The target is basic phospholipase A2 CM-II from Naja mossambica.

Target sequence: NLYQFKNMIHCTVPSRPWWHFADYGCYCGRGGKGTAVDDLDRCCQVHDNCYGEAEKLGCWPYLTLYKYECSQGKLTCSGGNNKCAAAVCNCDLVAANCFAGARYIDANYNINLKERCQ

Starting nanobody, numbered sequentially along the chain: QVQLVESGGGMVQPGGSLRLSCAASGFTENLLGMSWVRRAPGKGPEWVSTIIILTGKISYADSVKGRFTISRDNAKNTLYLQMNSLKPEDTALYYCATLTVEDDKYYLHWGQGTQVTVSS

Backbone model:
Amino acid sequence: NLYQFKNMIHCTVPSRPWWHFADYGCYCGRGGKGTAVDDLDRCCQVHDNCYGEAEKLGCWPYLTLYKYECSQGKLTCSGGNNKCAAAVCNCDLVAANCFAGARYIDANYNINLKERCQ
Amino acid sequence: QVQLVESGGGMVQPGGSLRLSCAASGFTENLLGMSWVRRAPGKGPEWVSTIIILTGKISYADSVKGRFTISRDNAKNTLYLQMNSLKPEDTALYYCATLTVEDDKYYLHWGQGTQVTVSS
């Protein structure tokens, strides 16, 4: 669910508050169209698409409770997850790790979606 | 804790419109998202739409995309669902839903629901 994804981001990127990833580029938080502006924005684009696939399976990505573990910055989706929990947990895990590996460009935070995300 | 009260349901003809409301009260300042879910007769619940409160990011189920619009009035803690071009398949009991967390436990909150009936 949303709270678990927030906590996953805290796990893999403890140096930044989670809301820095909630309004970034064309795909992180707001938006959902246009050309991704950088690698971090592409992480969010993939995550948006991953949620879309889970929704097609009848899953509720924003409300699904899954089992995961964070240990010293390492995320793991637990084996006890049902089909929807496993799918959503994987979407969030991949995104949180993708965020950790991507460069954060301050100029891409809170961009003008009408001008830059056509 | 969090209490949700849905309203605005009714009977309409195919092609008609309705606007649902969800009044949220209680400890609402820490909510991350609010959703609409519906339950048609004889079927399990179906997710309809979600809005993420901080960012305003909105998602819709494919079955309602282009016809339904979710919105929120921050000042009144009220969630809306504008439903246009209604079809008989949209007939359902509509709930608003949200999650809260307390001591690492997650609680799903629902209202009583509001009935939408689309019939010719």

However plausible they look, all structures and binding effects here are computed predictions, not measurements.

## Mutant 1: position 54

In terms of binding the target, L to M at position 54 presumably leaves the binder on par with the incumbent, our starting design. This CDR2 leucine rests against target W18, and methionine also reaches W19. The extra contact brings no evident benefit, so leucine stays.

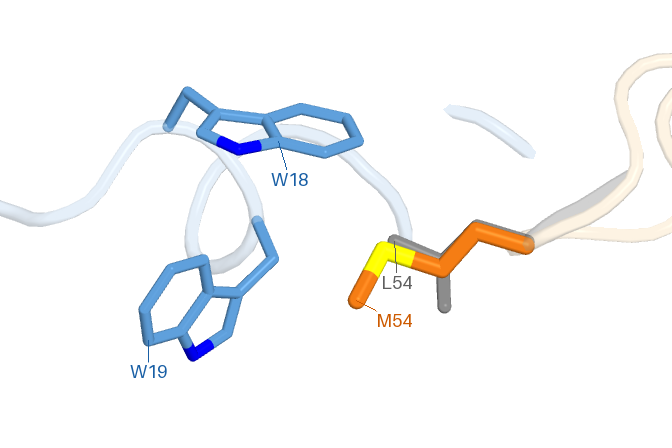
L to M at position 54, with the old side chain gray, the new one orange, and target W18 and W19 blue. The close-ups each come from a single predicted structure, whose polar contacts are dashed; some don't hold up in repeat predictions, and the text doesn't count them.

## Mutant 2: positions 33 and 52

For G to V at position 33 with I to V at position 52, the predicted binding outlook is positive. In CDR1, glycine only grazes target L2, whereas valine offers a nonpolar surface to target Y62. In CDR2, the shorter V52 still meets both.

Hydrogen bonding to target Y3 shifts from the backbone of binder N30 and L32 to that of D104, and L32 leaves target L2. Neither edit can claim the gain alone, and both carry forward.

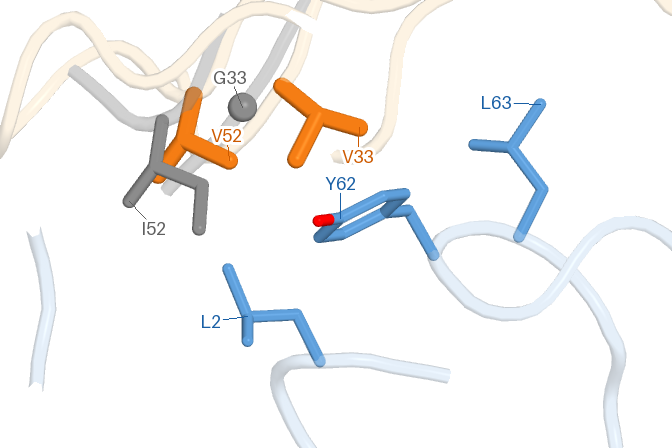
G to V at position 33 and I to V at position 52, with target L2, Y62 and L63.

## Mutant 3: positions 59 and 106

As for S to Y at position 59 with Y to M at position 106, the binder ends up with far worse predicted binding. In the incumbent, S59 in CDR2 hydrogen-bonds to target Y62, and Y106 in CDR3 lies against target Y3 and L65. The mutant cannot be placed reliably, so no new contacts explain the drop. Both edits are discarded.

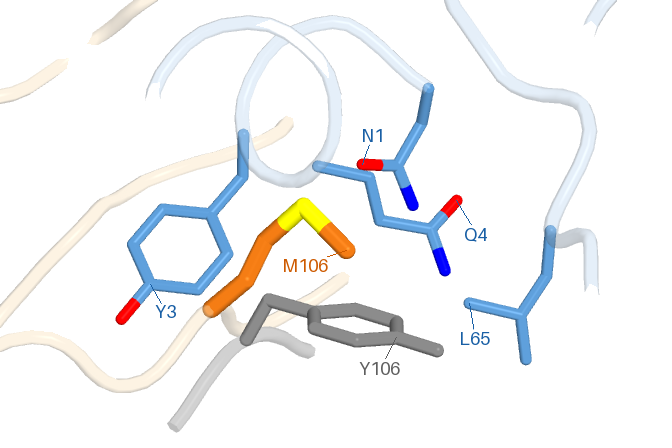
Y to M at position 106, with target N1, Y3, Q4 and L65.

## Mutant 4: position 108

The expected effect of L to I at position 108 is stronger binding. Either side chain only brushes target L63, but binder V33 and L99 both gain contact with target L2. Branching closer to the CDR3 backbone may help these other residues settle. The edit joins the incumbent.

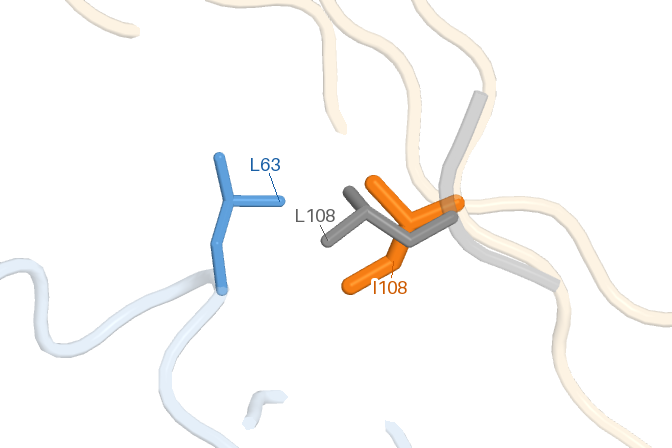
L to I at position 108, beside target L63.

## Mutant 5: positions 35 and 59

Given S to I at position 35 and S to W at position 59, the binder is predicted to bind far worse. Both serines sit at the edge of contact, S35 near target L63 and S59 near target E55 and Y62. Added bulk could crowd the interface, but there is no trustworthy complex to inspect. The incumbent stands.

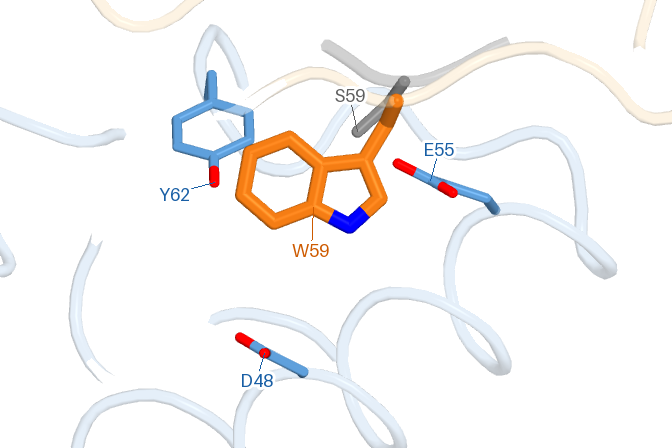
S to W at position 59, with target D48, E55 and Y62.

## Mutant 6: positions 33 and 106

Note that V to W at position 33 with Y to F at position 106 is expected to weaken the complex greatly. V33 nestles against target L2 and Y62, while Y106 meets target Y3 and L65. Fitting in a tryptophan seems harder than losing a hydroxyl, but the edits come together and the mutant's placement is uncertain. Neither is kept.

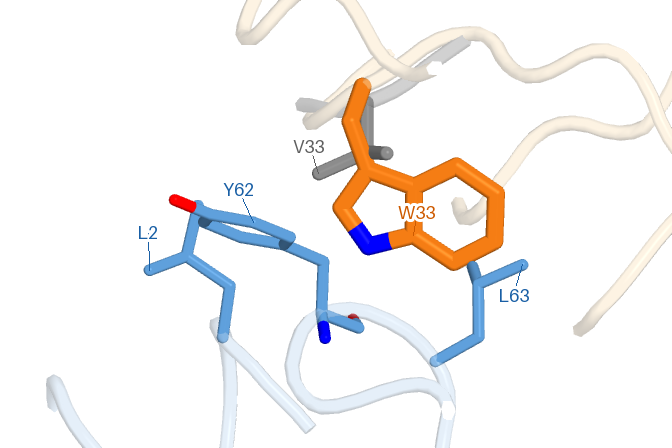
V to W at position 33, laid onto the earlier design's pose, with target L2, Y62 and L63.

## Mutant 7: positions 35 and 104

S to I at position 35 with D to M at position 104 presumably makes the binder inferior to the incumbent. In CDR1, I35 makes fuller contact with target L63. In CDR3, M104 keeps the hydrogen bond to target Y3, which uses the binder's backbone. These contacts do not explain the decline, and both edits are dropped.

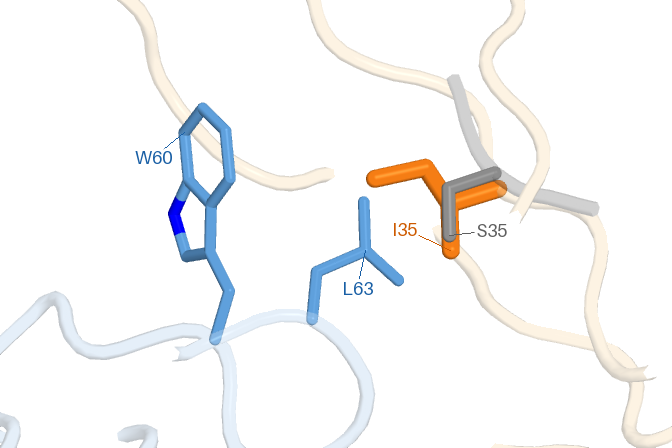
S to I at position 35, with target W60 and L63.

## Mutant 8: position 33

For V to A at position 33, the predicted binding outlook is strongly negative. Valine touches target L2 and Y62, while alanine makes no lasting contact. Binder S59 gains a hydrogen bond to target Y62, but binder T55 loses one to the backbone of target G29. Valine's extra methyl groups probably fill an important space, and it stays.

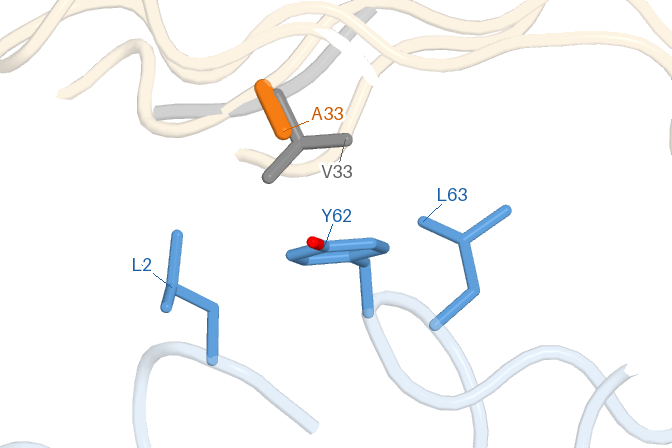
V to A at position 33, with target L2, Y62 and L63.

## Mutant 9: position 106

As for Y to L at position 106, the modelled binder ends up binding about as well as before. Leucine keeps target Y3 and L65 and adds Q4, suggesting that the aromatic ring is dispensable. Gains elsewhere, including hydrogen bonds to target Y3 and Y62, come alongside lost packing against target L2 and A22. The incumbent is unchanged.

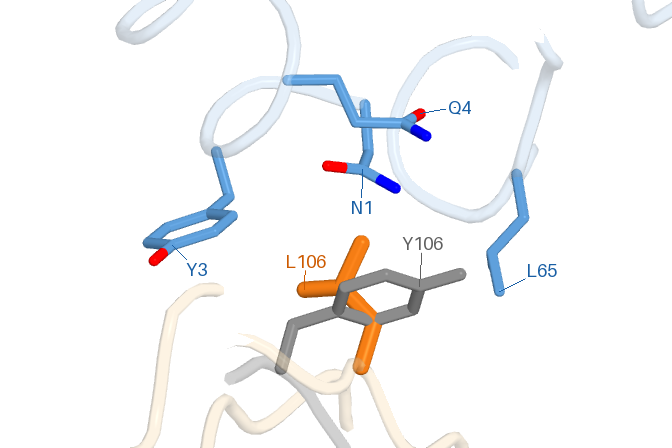
Y to L at position 106, with target N1, Y3, Q4 and L65.

## Mutant 10: positions 57 and 59

The expected effect of K to V at position 57 with S to F at position 59 is much weaker binding. Binder K57 lies along target G29 and forms a salt bridge with D48, which valine cannot do. Phenylalanine adds bulk where serine skims target E55 and Y62. With no dependable structure for the mutant, either edit could be responsible, and both are dropped.

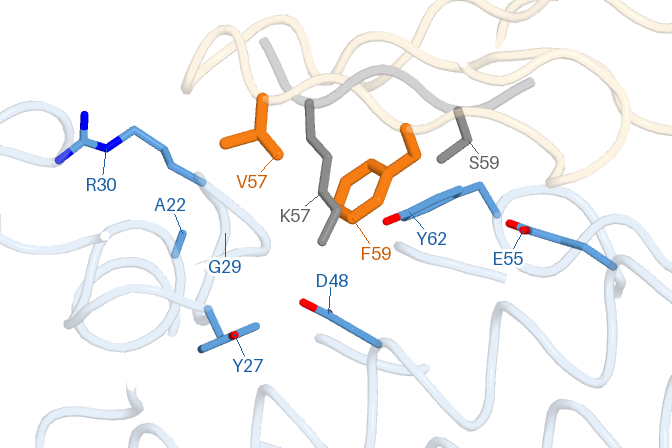
K to V at position 57 and S to F at position 59, with target residues including G29, D48, E55 and Y62.

## Mutant 11: position 99

Given L to Q at position 99, the binder is predicted to bind far worse. This CDR3 residue trades target N1 and L2 for L63, and binder D104 loses its backbone hydrogen bond to target Y3. New contacts from binder S59 and Y106 apparently cannot compensate. A polar amide is probably a poor partner for the target's greasy L2, and leucine stays.

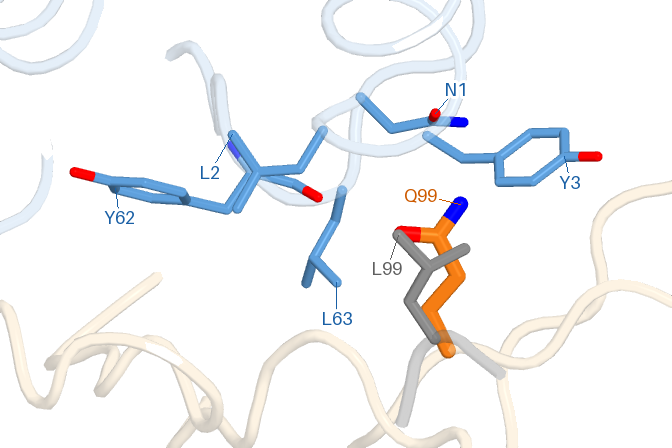
L to Q at position 99, with target N1, L2, Y3, Y62 and L63.

## Mutant 12: position 106

Y to S at position 106 is expected to strengthen the complex. Serine gives up target L65, stays against Y3 and adds a hydrogen bond to N1. Binder I108 now packs against target L63, although D104 loses its backbone bond to target Y3. A small polar group seems to suit the target's N-terminus, and this mutant becomes the incumbent.

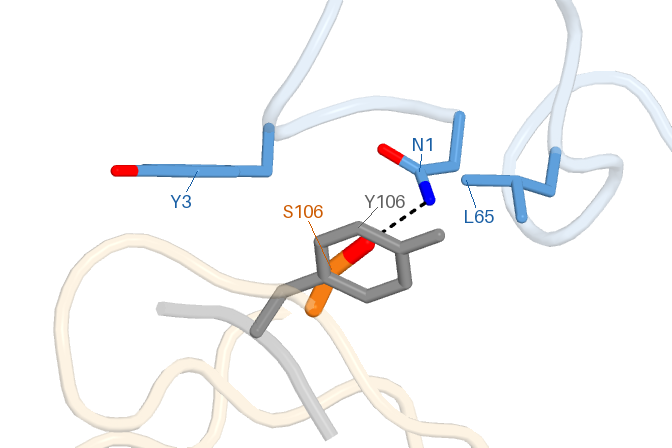
Y to S at position 106, with target N1, Y3 and L65.

## Mutant 13: position 59

In terms of binding, S to W at position 59 presumably makes the binder far inferior to the incumbent. Where serine hardly reaches target E55 and Y62, tryptophan presses against D48, Y51 and Y62 and hydrogen-bonds to Y62. Binder K57 also gains a bond to the backbone of target Y27.

Those gains do not explain the result. Every mutant with an aromatic residue here has fared badly, which suggests that the bulk is costly to accommodate. Serine stays.

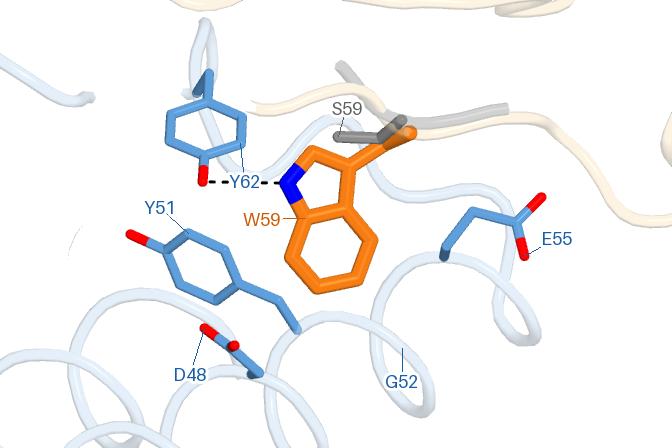
S to W at position 59, with target D48, Y51, G52, E55 and Y62.

## Mutant 14: position 35

For S to G at position 35, the predicted binding outlook is negative. The faint contact with target L63 disappears, and binder T50 loses its packing against target Y62. Serine may support the local shape better than flexible glycine does, and it is retained.

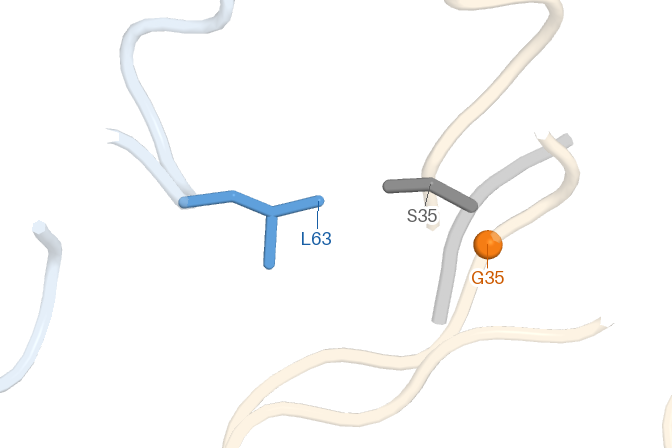
S to G at position 35, beside target L63.

## Mutant 15: positions 32 and 99

As for L to I at position 32 with L to F at position 99, the binder ends up with worse predicted binding. I32 in CDR1 keeps target Y3 and adds L2, while F99 keeps target N1 but swaps L2 for Y3. Binder S106 and I108 lose their packing against target Y3 and L63, respectively. The ring may disturb its neighbours, though its effect is not isolated. Neither edit is kept.

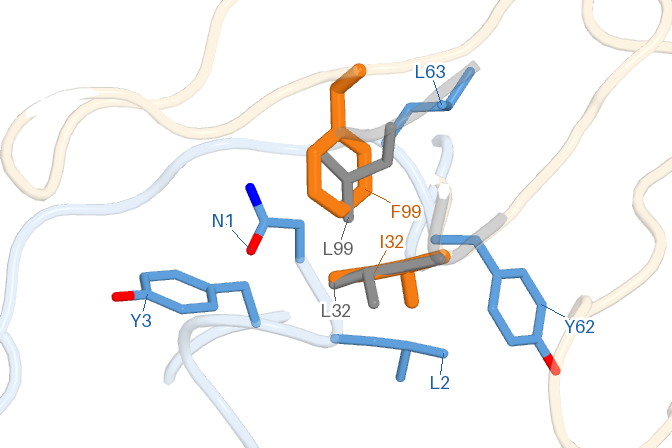
L to I at position 32 and L to F at position 99, with target N1, L2, Y3, Y62 and L63.

## Mutant 16: position 99

The expected effect of L to Y at position 99 is much weaker binding. Tyrosine keeps target N1 and hydrogen-bonds to the backbone of L2 and Y3, but no longer packs against L2. Binder S106 also slips from target Y3. All three replacements for L99 lose its nonpolar contact with target L2, suggesting that this fit matters more than added hydrogen bonds. The incumbent stands.

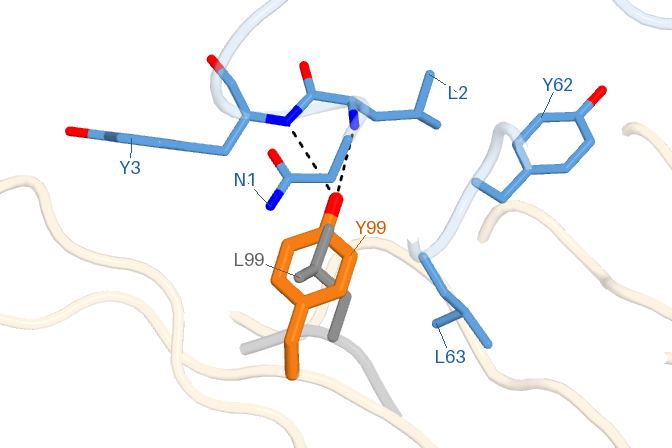
L to Y at position 99, with target N1, L2, Y3, Y62 and L63.

## Mutant 17: position 55

Given T to N at position 55, the binder is predicted to bind about the same. This CDR2 threonine touches target A22 and G29 and hydrogen-bonds to the G29 backbone. Asparagine bonds to both backbones and rests against target G29 and R30, but binder K57 loses its salt bridge with target D48. The changes may cancel, and threonine stays.

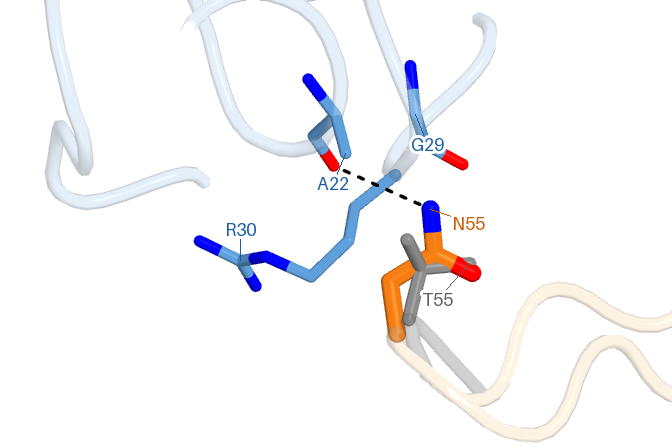
T to N at position 55, with target A22, G29 and R30.

## The final design

The best design is mutant 12, which is predicted to bind far better than the start and has a confidently modelled interface. It carries G to V at position 33, I to V at position 52, Y to S at position 106 and L to I at position 108.

Final sequence: QVQLVESGGGMVQPGGSLRLSCAASGFTENLLVMSWVRRAPGKGPEWVSTIVILTGKISYADSVKGRFTISRDNAKNTLYLQMNSLKPEDTALYYCATLTVEDDKSYIHWGQGTQVTVSS

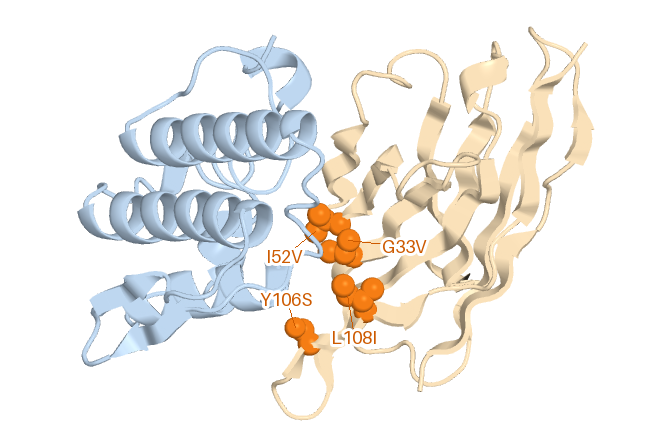
The whole final complex, with the target pale blue, the binder pale orange and side chains that differ from the start as orange spheres.

## What this target wants

The predictions favor medium-sized aliphatic side chains around target L2, Y62 and L63, supplied by binder V33, V52, L99 and I108. Single edits make the strongest case for V33 and L99. Beside target N1, they favor a small hydrogen-bonding residue, serine, at position 106.

In CDR2, position 54 accepts leucine or methionine against target W18, and position 55 accepts threonine or asparagine along the target's backbone. Binder K57 pairs with target D48, while framework V37, P45, W47 and W110 surround target W60, though none of these is tested alone.

The predictions argue against shrinking V33, putting polar or aromatic residues at 99, placing aromatics at 59, and replacing S35 with glycine. Across these models, a side chain of suitable size and polarity appears to matter more than extra contacts.